Mutations in a nanobody against RidA

The target was the bacterial enamine deaminase RidA, and the binder was a 122-residue nanobody.

Target sequence: MFYKLKSYFFCNLHFFEESDKVKRINLSSEYEKSRSYSSAVVSEGGRTIWLAGHFATEETTGKSLIGDFDGQVRSVFHKLSVTLAQVDASLSDIVSMTCFITDVTNNIRFVEIRKEFFQNDKFPASALVTVSALNRPEMLIEIQAVAVSKS

Starting nanobody: EVQLVESGGGLVQPGGSLRLSCAASGFTFRRYAMGWFRQAPGQEREFVAWILALDGISYYSDSAKGRFTISRDNAKNTVYLQMNSLKPEDTGVYFCAKDDSRGPGGSKFASWGQGTQVTVSS

The two are predicted to dock like this:
Amino acid sequence: MFYKLKSYFFCNLHFFEESDKVKRINLSSEYEKSRSYSSAVVSEGGRTIWLAGHFATEETTGKSLIGDFDGQVRSVFHKLSVTLAQVDASLSDIVSMTCFITDVTNNIRFVEIRKEFFQNDKFPASALVTVSALNRPEMLIEIQAVAVSKS
Amino acid sequence: EVQLVESGGGLVQPGGSLRLSCAASGFTFRRYAMGWFRQAPGQEREFVAWILALDGISYYSDSAKGRFTISRDNAKNTVYLQMNSLKPEDTGVYFCAKDDSRGPGGSKFASWGQGTQVTVSS
């Protein structure tokens, strides 16, 4: 009750902005930013979006991405973006991700390409894990993520 | 019914500029990635640019990077391609694309416009 009265003096717009806002803090060093991740992301408010693992072995044109690690990475982020947009969210709302690759030598390429999809060095918390195989042999990467967006 | 209508093509001299537009209807435009592809005579359709849905991140083919800019106006349900420093190699039919691929797994799906002709010659 008391805080609502204070918000009312600043105007109803400010009160509604506070109730709709997602407060987000990225804890990341310059080294972590150079690897496109944050050691932690703190979020407060909003709604939580739990994303399944996404992968891509074809472009929307039907072009095969078999053997094309860079293409698979970009297409996974493309698909994540489309999935999030269905619930009025964007890649910038991702707070955490687990990234599975099948070849450890792709780790540097992954972190460089990931920079293309996050702005202002505001990167999610991340684990990049090499596994022996994914659900299909042609899959070179799969990403599971959590996002937090406005209500 | 998804409809994509391209416009703004034409004849231009090398070094010139054109701005392509694609008017979209029949779907919730802001929720889908939009793109541009092109096809020269006798060649396969090739990627030019994508713009992702709500945060508007864009990316380009190597041939377009630095010269072309994709943008979108969600209020007008329109995606644009600003093409600068045009070269004869840019000649072709330019197609607007809606990316319907969503969810975790692998089905491709795209909707295409009819295309607009771009010709770069002296």

The site centred on the target helix carrying H78, K79 and Q86. It was flanked by the target's F55–T61 loop on one side and by its D88–S92 stretch and F117 on the other. Numbering ran sequentially along each chain, without an antibody scheme. All structures and binding effects described here were inferred by computation, not observed in experiments. Each mutant was made from the baseline, the best design at that point, and only a mutation that improved on it was carried forward.

Mutant 1. L52Y was expected to bind far less tightly than the baseline. L52, in CDR2, had packed against target H78, S81 and F117. With tyrosine the nanobody could not be placed reliably, suggesting that the ring was too bulky for that space.

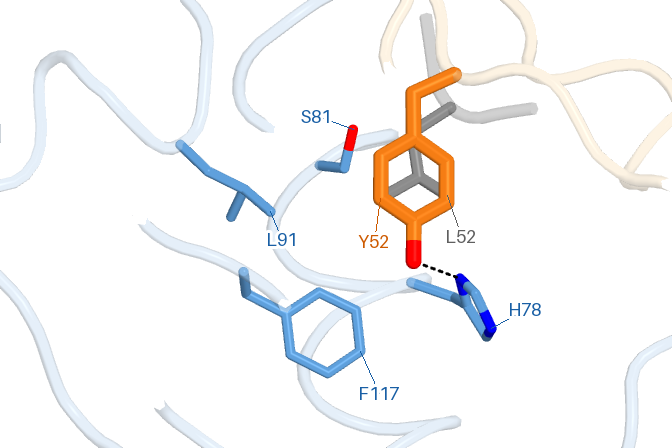
L52Y, with the old side chain in gray, the new one in orange, and target H78, S81, L91 and F117 in blue. Throughout, dashed lines are the polar contacts of just the one model drawn; the text goes by what most predictions agree on, which may be fewer bonds.

Mutant 2. L52Q was predicted to lose a great deal of affinity. Glutamine is closer to leucine in size, yet it too gave no dependable binding arrangement. Its polar amide was probably a poor substitute for hydrocarbon against the rings of target H78 and F117.

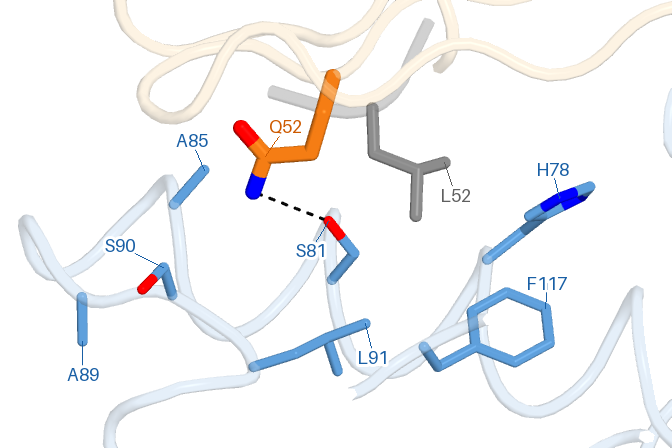
L52Q among target residues including H78, S81, L91 and F117.

Mutant 3. Assessed for binding, A33Y was computed to be much weaker than the baseline. The methyl group of A33, in CDR1, had rested on target H78. The mutant's position on the target was uncertain, plausibly because tyrosine did not fit there.

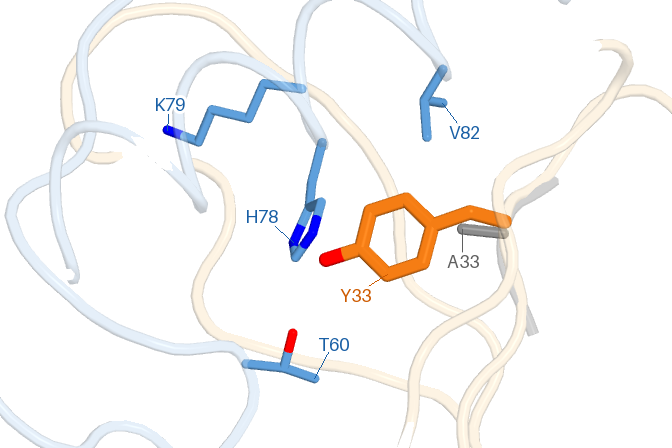
A33Y with target T60, H78, K79 and V82.

Mutant 4. According to the prediction, F109Y bound better, and it became the baseline. Either ring at this CDR3 position only grazed target T60. Binder K108 gained packing against target K79, while binder Y32 lost its hydrogen bond to target Q86, and binder D99 and R102 lost packing against target T60 and V82, respectively. These shifts did not explain the gain.

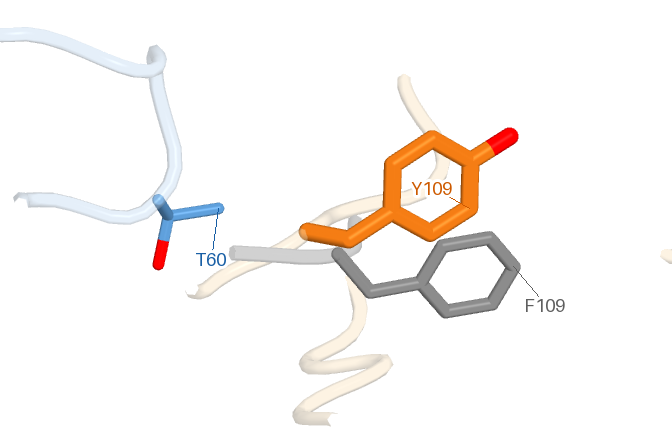
F109Y beside target T60.

Mutant 5. The predicted effect of D55L on affinity was strongly detrimental. D55, in CDR2, had hydrogen-bonded to target S90 and S92, including the backbone of the latter. A leucine side chain cannot accept such bonds, which may be why no convincing complex emerged.

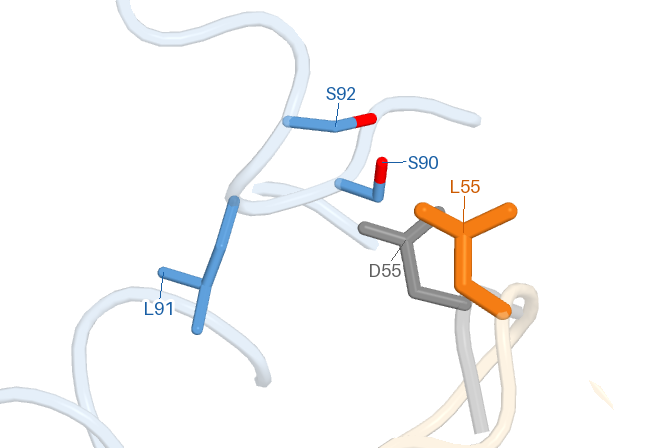
D55L with target S90, L91 and S92.

Mutant 6. Modelled binding improved after P104A, which joined F109Y in the baseline. In CDR3, alanine kept proline's packing against target H54 but lacked its backbone hydrogen bond with target F55. Binder R31 gained a hydrogen bond to the backbone of target A85. Removing the proline ring may have let the loop relax, though the contacts gave no clear reason.

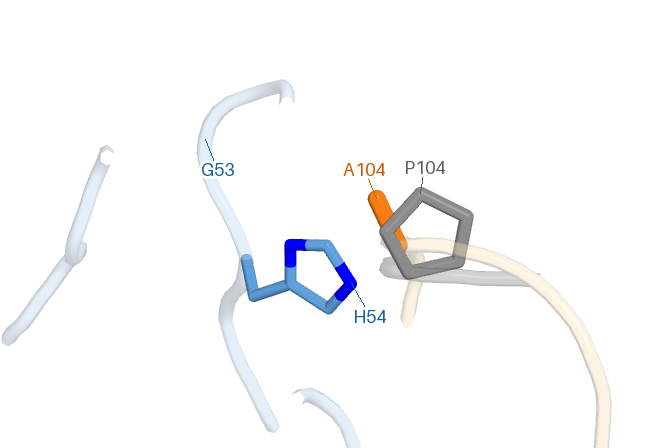
P104A with target G53 and H54.

Mutant 7. G103S was expected to bind about as well as the baseline and was not kept. G103, in CDR3, had brushed target K79, T83 and Q86, whereas serine made no lasting contact. Binder R102 and Y109 gained packing while binder A104 and K108 lost some, changes that may have cancelled out.

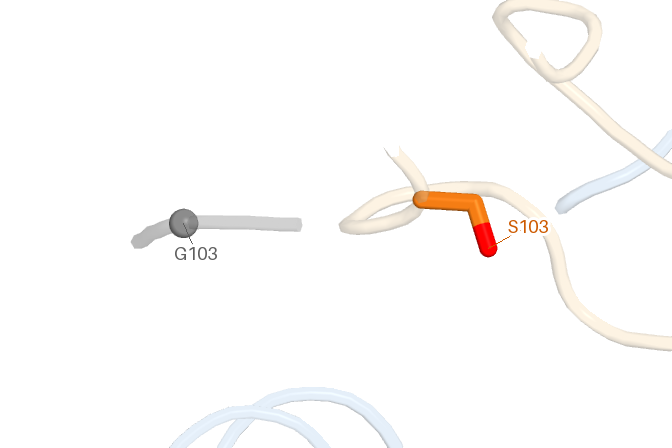
G103S, with the old binder laid onto the new pose and no target residue near enough to draw.

Mutant 8. Y109P was predicted to keep roughly the baseline's affinity, so Y109 stayed. Proline, like tyrosine, made only glancing contact with target T60, and contacts elsewhere were both gained and lost. An aromatic ring therefore seemed unnecessary here.

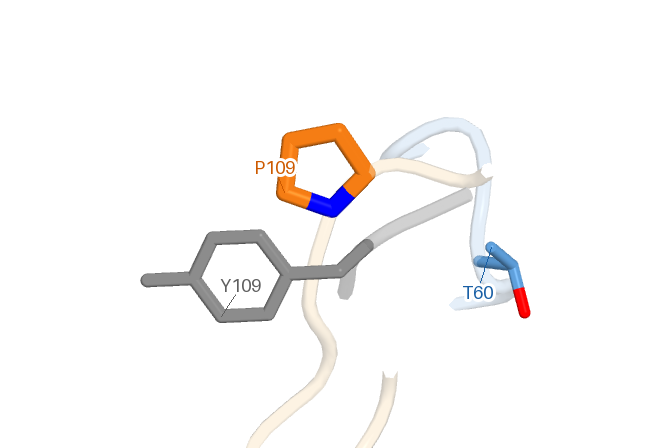
Y109P beside target T60.

Mutant 9. When W50L was assessed, its computed binding fell far below the baseline's. W50, in CDR2, had lain against target H78, and with leucine the model found no trustworthy placement. The smaller side chain probably could not replace the broad face of the indole.

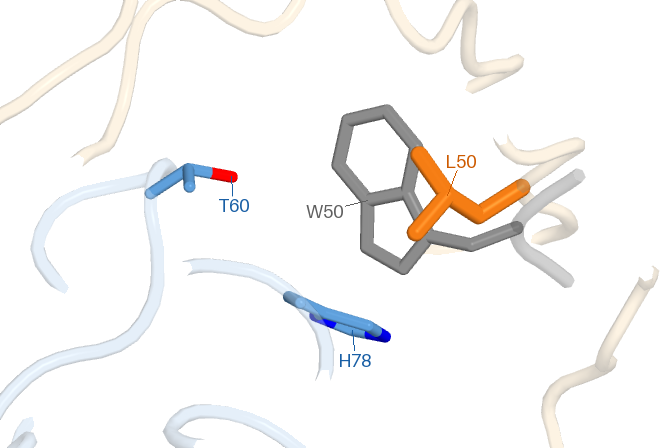
W50L with target T60 and H78.

Mutant 10. According to the prediction, L54M bound much like the baseline, and it was set aside. Methionine preserved this CDR2 position's packing against target A85 and D88 but not A89, and binder R31 lost its bond to the backbone of target A85. Either hydrophobic side chain appeared adequate.

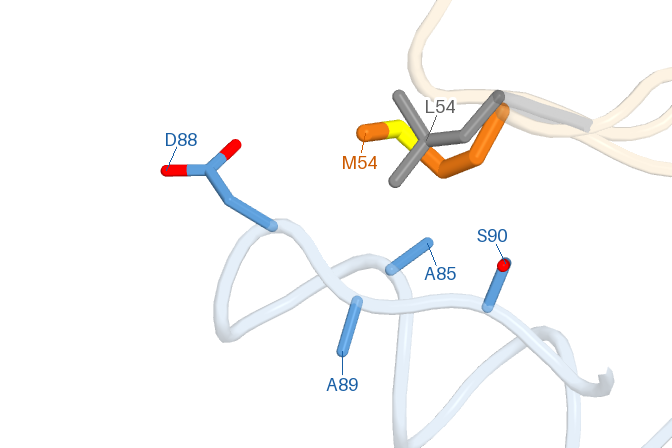
L54M with target A85, D88, A89 and S90.

Mutant 11. The computed effect of Y59F on affinity was detrimental. Y59, in CDR2, had packed against target R74, H78 and F117 and hydrogen-bonded to H78. Phenylalanine lay against target E116 and F117 instead, and new CDR1 bonds to target Q86 did not compensate. The hydroxyl probably held the ring beside the histidine.

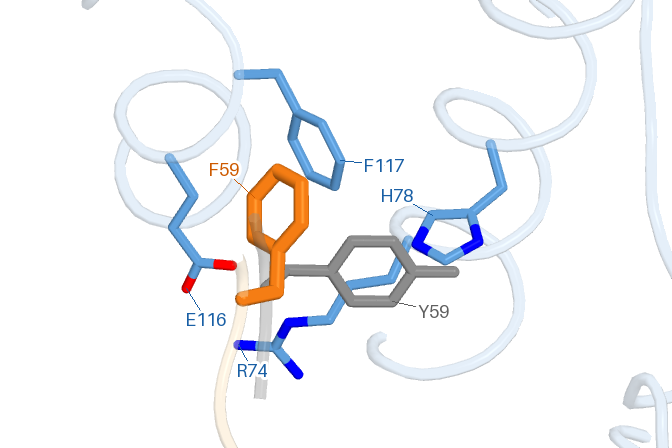
Y59F with target R74, H78, E116 and F117.

Mutant 12. Predicted binding deteriorated sharply after Y59T. Of tyrosine's partners, threonine retained only target F117, and binder K65 lost its salt bridge to target E116. The drop exceeded that for phenylalanine, suggesting that the ring mattered as well as the hydroxyl.

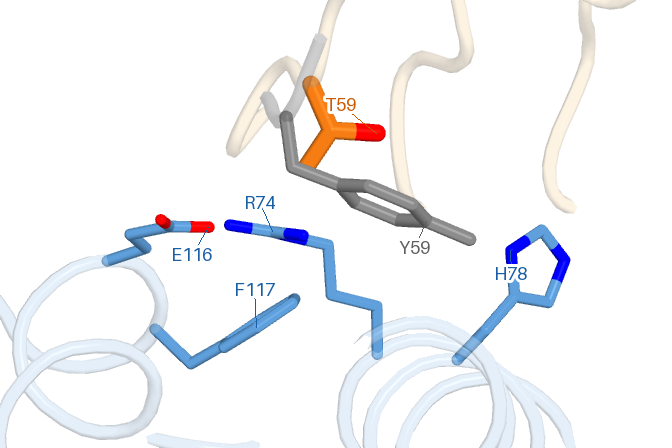
Y59T with target R74, H78, E116 and F117.

Mutant 13. D55T was expected to bind far more weakly than the baseline. Aspartate had hydrogen-bonded to target S90 and S92, while the threonine mutant had no well-defined position on the target. Together with D55L, this implied that the serines favored the carboxylate's charge or shape, and that polarity alone was insufficient.

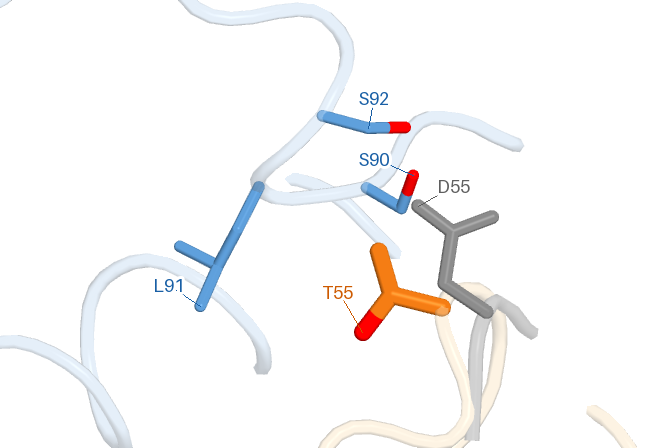
D55T laid onto the earlier design's pose, with target S90, L91 and S92.

Mutant 14. K108L was predicted to gain affinity and joined F109Y and P104A in the baseline. K108, in CDR3, had packed against target E59, T60 and G62. Leucine kept the first two, reached S75, H78 and K79 on the target helix, and formed a backbone hydrogen bond with target E58. The backbones of binder G103 and G106 gained bonds to target K79 and F55, respectively, and framework R45 met target T61. An uncharged, branched side chain probably settled better between the target's loop and helix, drawing CDR3 in with it.

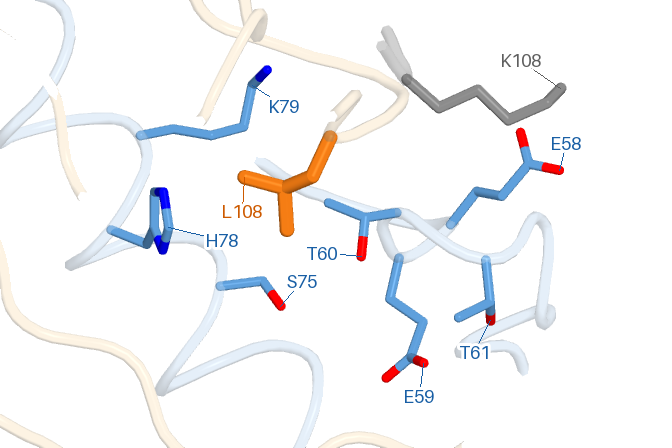
K108L with target E58, E59, T60, T61, S75, H78 and K79.

Mutant 15. On assessment, R102S had about the same computed binding as the baseline and was not adopted. This CDR3 arginine had only skimmed target K79, and serine bonded to that residue through its own backbone. The long, charged side chain seemed to add little.

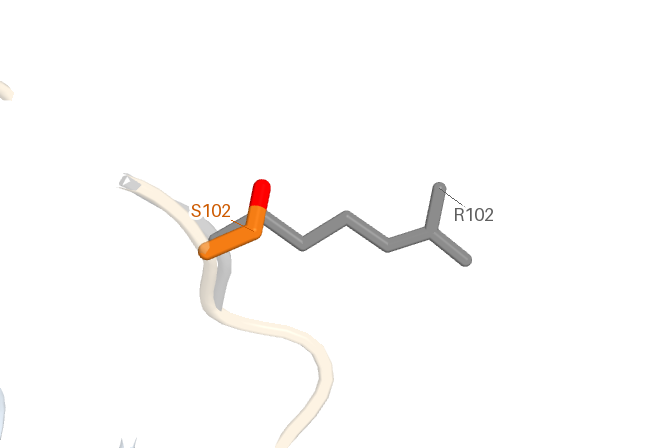
R102S, with no target residue near enough to draw.

Mutant 16. According to the prediction, G103L bound worse than the baseline. Leucine kept the backbone bond to target K79 and added packing against target T83 and Q86. Neighboring binder residues also gained bonds to target K79, but binder A104 and G106 both lost their backbone pairing with target F55. Serine had been tolerated on an earlier baseline, so the larger side chain may have displaced the loop.

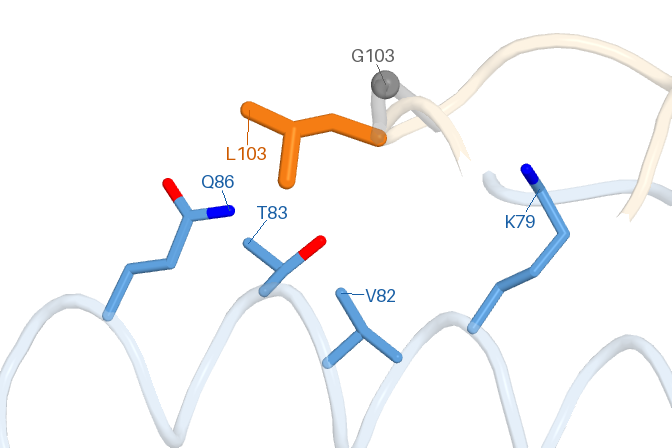
G103L with target K79, V82, T83 and Q86.

Mutant 17. The expected effect of S107P on affinity was unfavorable. S107, in CDR3, had hydrogen-bonded to target E58 and, through its backbone, to target K79. Proline retained only packing against target E58. Binder G106 lost its backbone bonds with target F55 and T57, and bonding to target K79 shifted from binder G103 to G105 and G106. Both the missing hydroxyl and a stiffer backbone probably contributed.

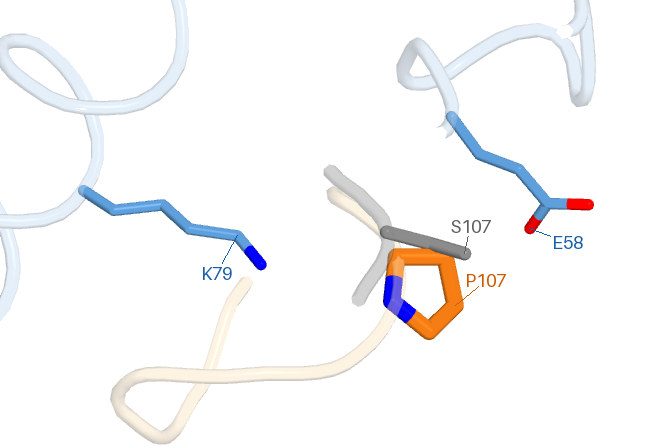
S107P with target E58 and K79.

Mutant 18. Modelled binding deteriorated greatly after L52F. Phenylalanine kept leucine's contacts with target H78, S81 and F117 and added target L91, so the contacts did not account for the loss. As with tyrosine, crowding by the ring was a plausible cause.

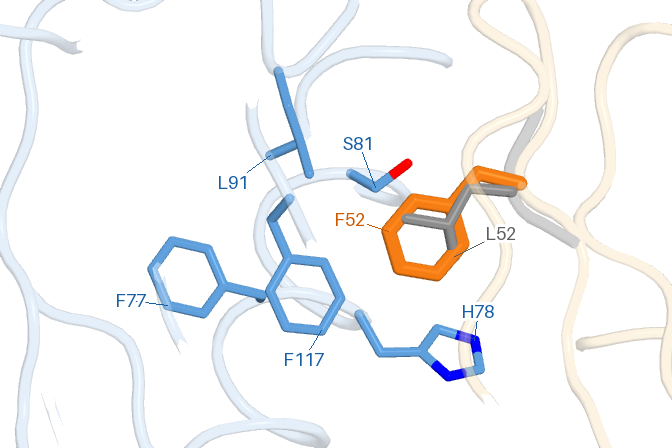
L52F with target F77, H78, S81, L91 and F117.

The best design was mutant 14, carrying P104A, K108L and F109Y. It was predicted to bind far better than the starting nanobody, and its interface was modelled with confidence.

Final nanobody: EVQLVESGGGLVQPGGSLRLSCAASGFTFRRYAMGWFRQAPGQEREFVAWILALDGISYYSDSAKGRFTISRDNAKNTVYLQMNSLKPEDTGVYFCAKDDSRGAGGSLYASWGQGTQVTVSS

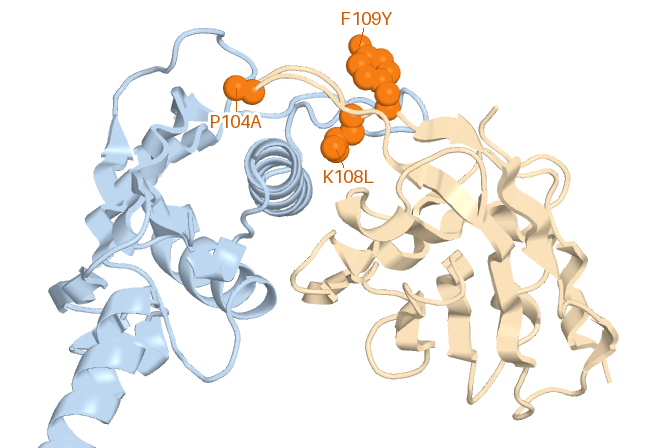
The whole final complex, with the target in pale blue, the binder in pale orange and the P104A, K108L and F109Y side chains as orange spheres.

Overall, the predictions favored a close fit around target H78 and F117. On the binder, this meant a small A33, a broad aromatic W50, an aliphatic L52, and both the ring and hydroxyl of Y59. Target S90 and S92 favored aspartate at binder position 55. Binder D99 against target H78, and framework F37, R45 and W112 against target T61, also contributed contacts but were never varied.

In CDR3, the predictions favored leucine at 108 between the target's loop and helix, alanine at 104, a small residue at 103 and serine at 107, with the backbone free to bond to target F55, T57, E58 and K79. Tyrosine was preferred to phenylalanine at binder position 109, although proline did about as well, and positions 54 and 102 each tolerated the one substitution tried. The predictions disfavored tyrosine at 33, aromatic rings or glutamine at 52, smaller side chains at 50 and 59, loss of the carboxylate at 55, and leucine at 103 or proline at 107, both of which disrupted CDR3's backbone pairing with the target loop.